# Side-chain swaps in a minibinder against MgrA

The target was the HTH-type transcriptional regulator MgrA, from Fusobacteriaceae.

Target sequence: MDKPLDKIMNDTTRDINKFLSHHMDQYSLGNGQFGILYEVSKEEGIWQEAIAQRRNVGKSAVAKSIKRLIENGYLYRKKDEIDKRAWCLYCTEKGKDMIPVIVNLIETVKKLLTKGSSEEEIKIFRKVNERMRKNIEDYFKSIEG

Starting binder: MRRPRFRSPEEERMYRIYRRYRRIARELRRRGLEAEANLVLFNLRMLFLFSGYFDLFLFSFFD

In silico complex, binder last:
């Protein structure tokens, strides 16, 4: 008997999260914090507030995550020279060294997810995934006032 | 130094998708449609993973 599609997706999500958590625990950081670290690495000097604004999340939640990244030696921050209310974020050498680790971990997730599937099967999966997103979007457009 | 500007139109679109679909998932859960919310979040995670938006992929697990 084939599992229902929604159960397959939920089980896959749980297993991905378990895999990520298992490999990230040794660095004392969670997925969101590694996401912030990666973002800073691509745009050193970014304002702390910009990270929160881009994600539309509370400033305090982002501030807490950045505090942990600084305490664990991955980031440092400096006040902006022009707007002294703003904090600019930078990677430490430890933070920069973590970027290949993050990339390799995520590439491993991609490999595990696609093992045994052809390029054509992955292409079809992408198409179906995008269609599912469009269907949900259309539903909410139909009930938005 | 920096305002929330994006490096490309595609990056801006990905962050817009992230914010919107997180709201959709929350609304679905509020309506008792947990399976549909999980489907939306799964689709979102796959989009970011296979498009190379690793920061958004990782952050999609942030509670």

All structures and effects below were predicted computationally and assessed at the binding interface, not measured.

## N38E

Once N38E was made, the predicted interaction with the target stayed about the same. Asn38, in the binder's second helix, had rested against the target's Asn10, which the glutamate only grazed. That contact probably contributed little. The starting design remained the current lead.

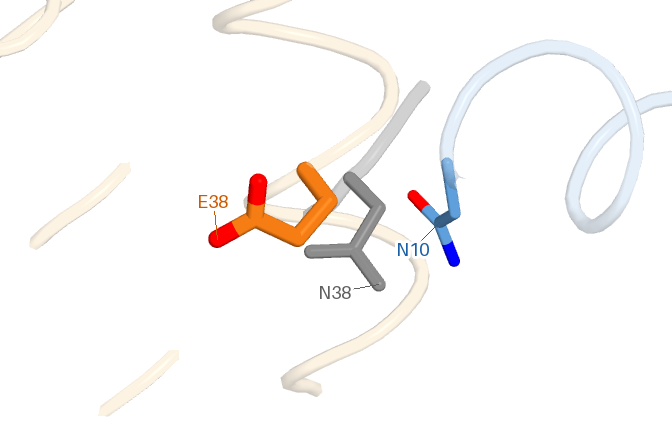
N38E beside the target's Asn10, with the old side chain in gray, the new one in orange and target residues in blue. In every panel, a dashed line is a polar contact in that particular model; the text follows the consensus of the predictions, so the two can differ.

## R19Y

For R19Y, the computed binding was essentially unchanged. Arg19, in the binder's first helix, had hydrogen-bonded to the backbone of the target's Arg54 and leaned on Arg54, Arg55 and Asn56. Tyrosine kept only the Asn56 contact. Shedding a positive charge beside two target arginines may have offset the lost bond, but the swap was not kept.

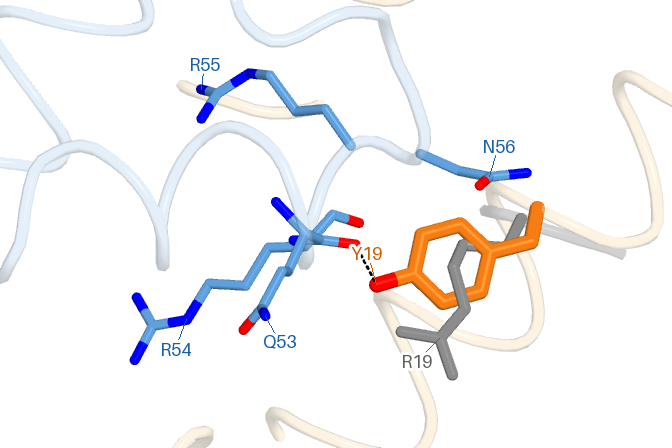
R19Y with the target's Gln53, Arg54, Arg55 and Asn56.

## F6M

The F6M mutant came out as inconsequential for predicted binding. Phe6, in the binder's N-terminal loop, had lain against the target's Arg54, whereas methionine found no consistent partner. Other loop contacts shifted too: the binder's Arg5 lost its backbone hydrogen bond to Arg54, while its Arg2 gained a salt bridge to the target's Asp80. The loop seemed able to trade contacts at little cost, and the current lead stood.

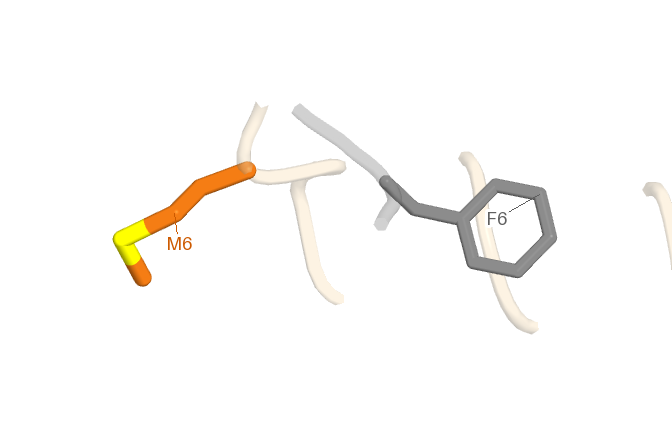
F6M, with the old binder laid onto the new pose and no target residue near enough to draw.

## I24R

The I24R mutant was predicted to bind the target better. Ile24, in the binder's first helix, had touched the target's Ile136 and Phe140. Arginine gave up Ile136 but stayed against Phe140 and added a salt bridge to Glu144. It likely suited this spot because its long aliphatic stem could cover the ring while its charged tip reached an acid. This mutant became the current lead.

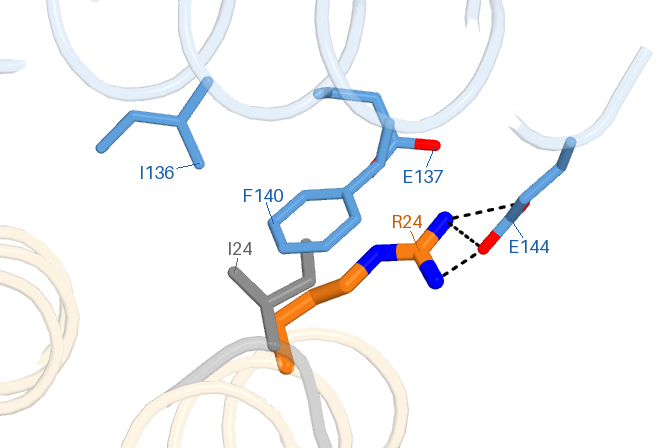
I24R among the target's Ile136, Glu137, Phe140 and Glu144.

## L49F

L49F weakened the predicted affinity. Leu49, in the binder's second helix, had sat against the target's Lys110, and phenylalanine reached Leu113 as well. However, the binder's Phe42 lost touch with the target's Thr12, and its Asn43 no longer nestled against Asn129, though it picked up Ile136. The bulkier ring may have nudged the helix out of its best fit. Leucine stayed.

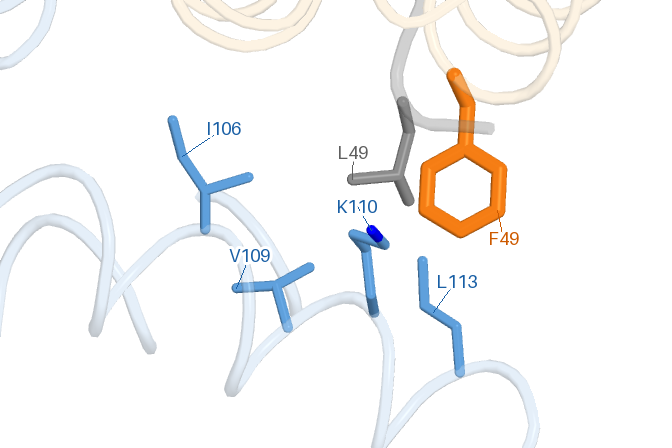
L49F near the target's Ile106, Val109, Lys110 and Leu113.

## L39M

With L39M, binding was expected to improve. Leu39, also in the binder's second helix, had contacted the target's Met9. Methionine kept that contact and extended to Asp6, with no other contacts changing. A longer, unbranched side chain plausibly followed the surface of the target's first helix more closely. The current lead now carried I24R and L39M.

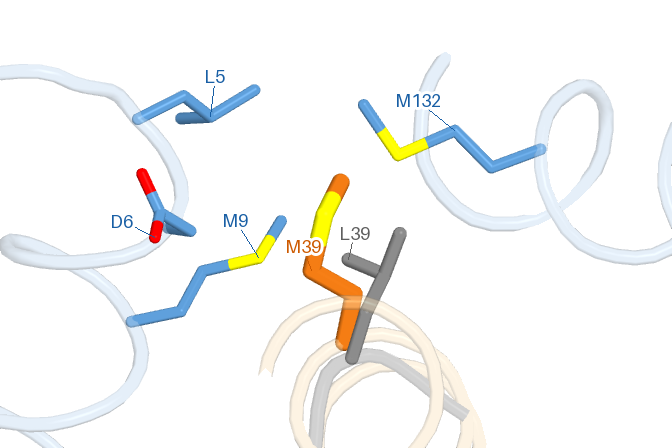
L39M with the target's Leu5, Asp6, Met9 and Met132.

## L58F

Once L58F was made, the modelled interaction was badly undermined. Leu58, in the binder's third helix, had fitted against the target's Asn31, Phe34, Gly35 and Ile106. Phenylalanine kept only Ile106 and turned toward Leu20 and Val109, while the binder's Phe54 lost contact with the target's Val103. The site was largely hydrophobic, but the ring apparently could not occupy it as leucine had. The swap was dropped.

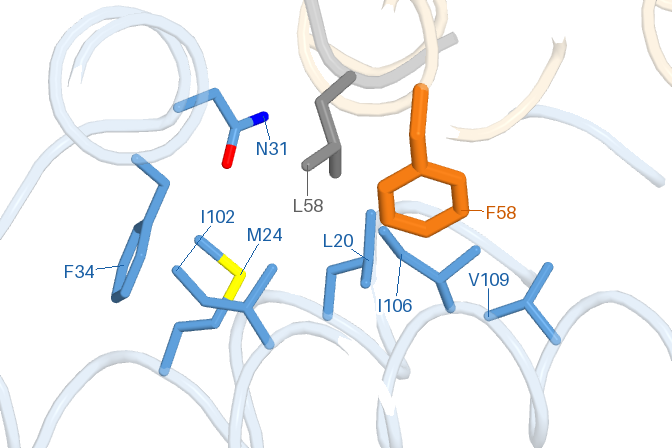
L58F among the target's Leu20, Asn31, Phe34, Ile106 and Val109.

## Y21E and D55S

For Y21E together with D55S, the computed binding was far weaker than the current lead's. Tyr21, in the binder's first helix, had lain along the target's Arg133 and hydrogen-bonded to its backbone. Asp55, in the third helix, had touched the target's Gly35, Tyr38 and Glu39 and formed a salt bridge with Lys42.

The mutant could not be placed reliably on the target, so its contacts were unknown. Losing either the aromatic ring or the salt bridge could have hurt, but the two effects could not be separated. Neither swap was kept.

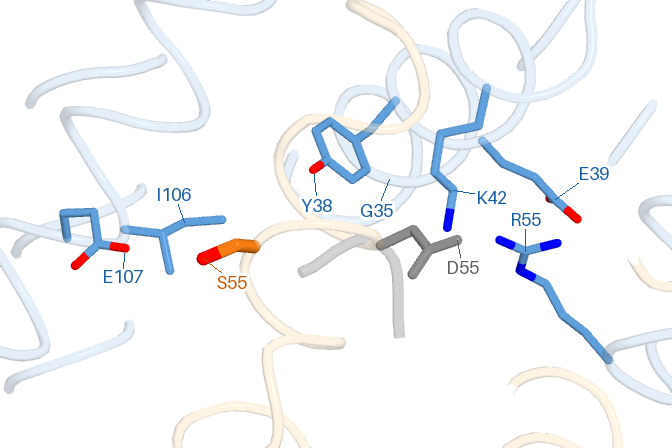
D55S, with the mutant laid onto the earlier design's pose, near the target's Gly35, Tyr38, Glu39 and Lys42.

## F6Y

The F6Y mutant was judged neutral for predicted binding. Tyrosine lay against the target's Arg54 just as the binder's Phe6 had, and its hydroxyl gained no hydrogen bond to the target. The current lead stayed as it was.

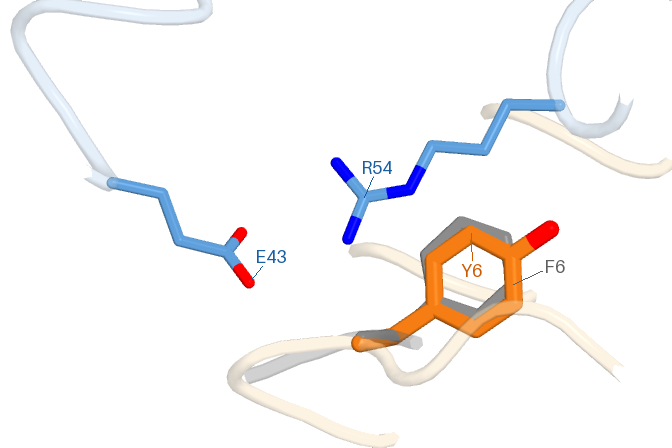
F6Y with the target's Glu43 and Arg54.

## F42V

The F42V mutant was predicted to bind far worse. Phe42, in the binder's second helix, had spanned the target's Met9, Thr12 and Phe125. Valine kept Met9 and touched Thr13, but lost the other two. It was probably too short to bridge these two target helices, and its β-branching also suits a helix less well. Phenylalanine was retained.

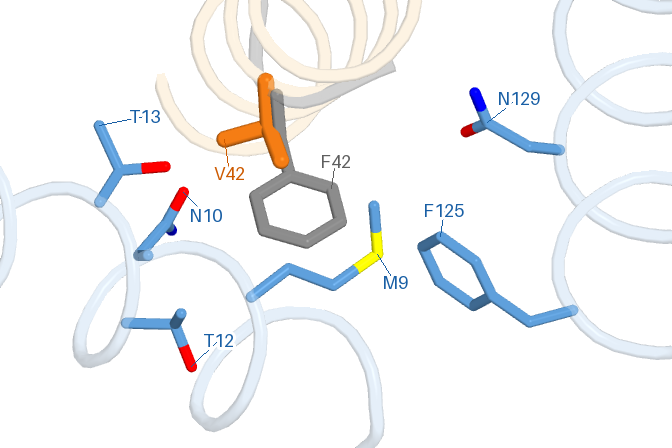
F42V near the target's Met9, Thr12, Thr13 and Phe125.

## L58A

L58A sharply reduced the predicted affinity. Alanine lost the binder's Leu58 contacts with the target's Asn31, Phe34, Gly35 and Ile106, and touched only Tyr38. Farther away, the binder's Arg24 lost its salt bridges to the target's Glu137 and Glu144. With both a larger and a smaller residue faring so poorly, the site appeared to select for leucine's size and shape, and Leu58 stayed.

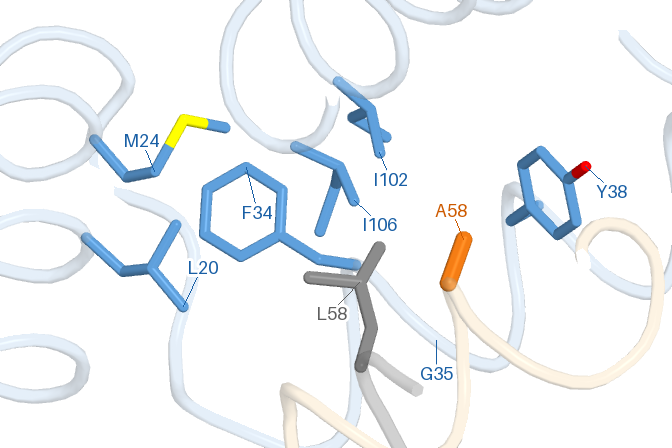
L58A among the target's Phe34, Gly35, Tyr38 and Ile106.

## F50Y

With F50Y, binding was expected to suffer. Phe50, in the binder's second helix, had contacted the target's Lys110, Thr114 and Arg126. Tyrosine added a hydrogen bond to the Lys110 backbone but lost Arg126, and the binder's Asn43 lost its hydrogen bonds to the target's Asn129. Accommodating the hydroxyl may have shifted the helix, costing more than the new bond returned. The swap was discarded.

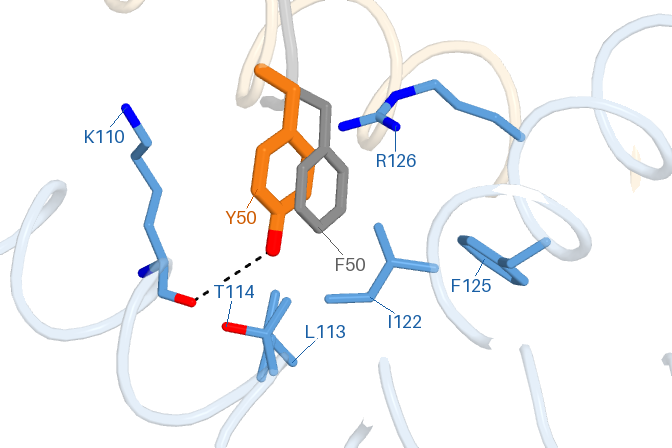
F50Y with the target's Lys110, Thr114, Phe125 and Arg126.

## M46Y and L58A

Once M46Y and L58A were made together, the predicted interaction became far weaker. Met46, in the binder's second helix, had rested on the target's Leu113 and Phe125, and Leu58 had filled the site by Phe34 and Ile106. No trustworthy pose emerged for this mutant. Since L58A had been very damaging alone, the result said little about tyrosine at position 46, except that it did not rescue the design. Both swaps were dropped.

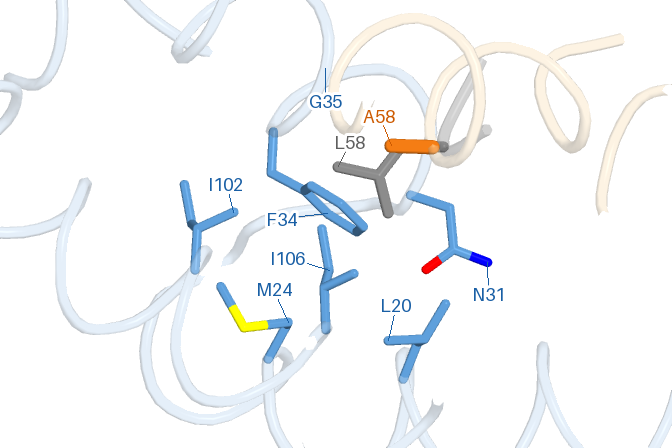
L58A in the double mutant, near the target's Asn31, Phe34, Gly35 and Ile106.

## R2L

For R2L, the computed binding held about level. Arg2, in the binder's N-terminal loop, had lain against the target's Trp47, which leucine hardly reached. This peripheral contact seemed dispensable, and the current lead was unchanged.

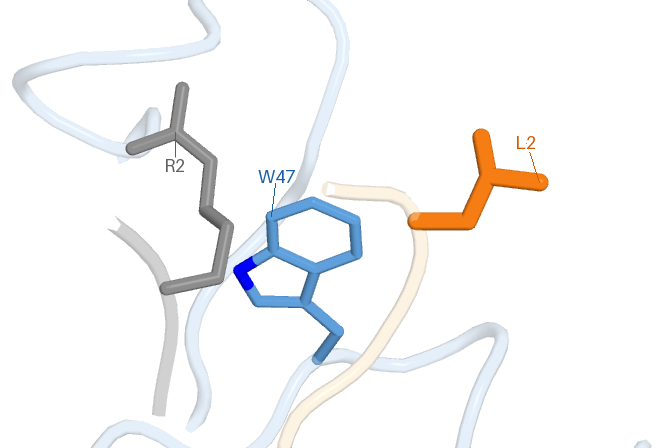
R2L beside the target's Trp47, with the old binder laid onto the new pose.

## D55E and F61M

The mutant with D55E and F61M came out as beneficial for predicted binding. Both swaps lay in the binder's third helix. Glu55 kept aspartate's contacts with the target's Gly35, Tyr38 and Glu39 and its salt bridge to Lys42, and now also packed against that lysine. Met61 kept phenylalanine's contacts with the target's Ile16 and Asn17, but traded Leu20 and Asn31 for Thr13.

Nearby, the binder's Phe54 gained contact with the target's Glu107, and its Phe59 with Glu39. A longer acid and a more flexible hydrophobic residue may have let the helix settle better, though neither was tested alone. Both were carried into the current lead.

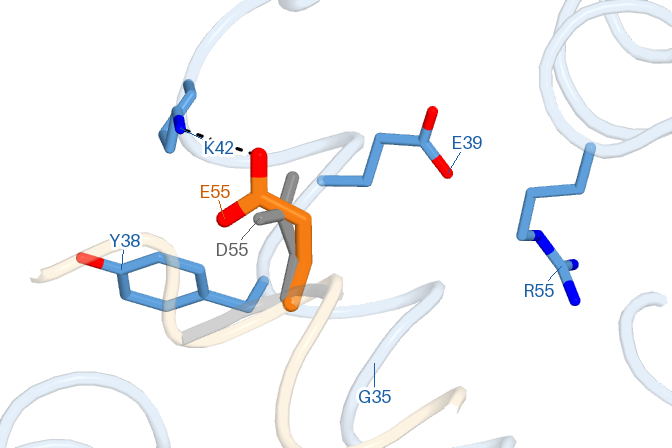
D55E with the target's Gly35, Tyr38, Glu39, Lys42 and Arg55.

## F6Y with Glu55 and Met61 in place

On this background, the F6Y mutant was predicted to bind about as well as the current lead. The binder's ring again lay against the target's Arg54 with either residue, and the hydroxyl offered no evident advantage. Phe6 stayed.

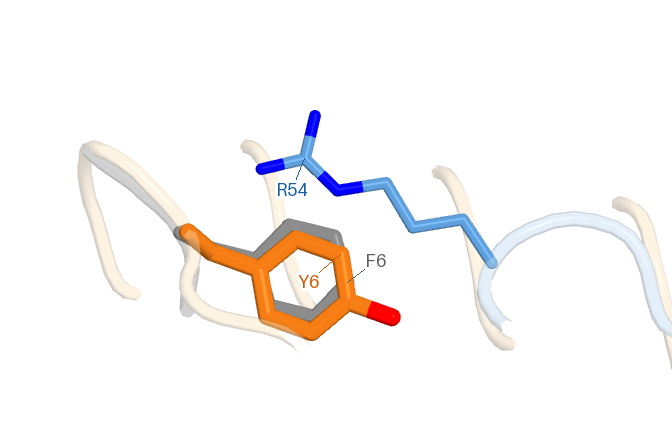
F6Y against the target's Arg54.

## The best design

The best design carried I24R, L39M, D55E and F61M. It was predicted to bind far better than the start, with a confidently modelled interface.

Final binder: MRRPRFRSPEEERMYRIYRRYRRRARELRRRGLEAEANMVLFNLRMLFLFSGYFELFLFSMFD

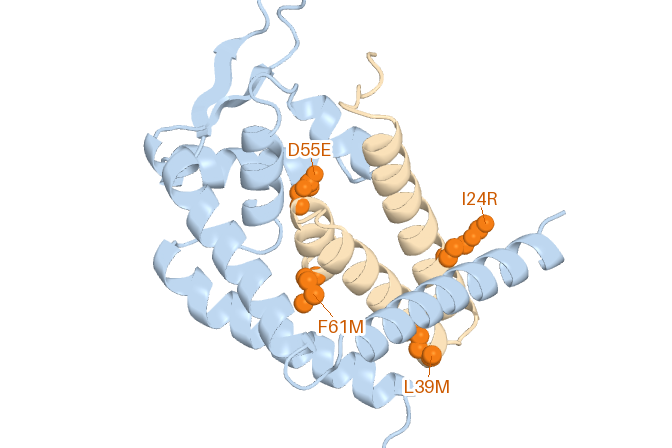
The final complex, with the target in pale blue, the binder in pale orange and the side chains that differ from the start as orange spheres.

## What the predictions favored

The interface appeared to rest on well-fitted hydrophobic residues in the binder's second and third helices. The predictions most clearly favored leucine at 58, against the target's Phe34, Gly35 and Ile106, and phenylalanine at 42, spanning Met9 and Phe125. They also preferred Leu49 and Phe50 near the target's Lys110 and Thr114, and a flexible methionine at 39 along Asp6 and Met9.

Around that core, they favored arginine at binder position 24, reaching the target's Glu137 and Glu144. Glutamate at 55, facing the target's Lys42, was favored as a pair with Met61. Binder positions 2, 6, 19 and 38 were indifferent to the swaps tried.

The changes to avoid were shrinking 42, resizing 58, putting a ring at 49, adding a hydroxyl at 50, and removing the Tyr21 ring and the acid at 55 together. A new contact or hydrogen bond did not ensure better predicted binding when neighboring contacts gave way.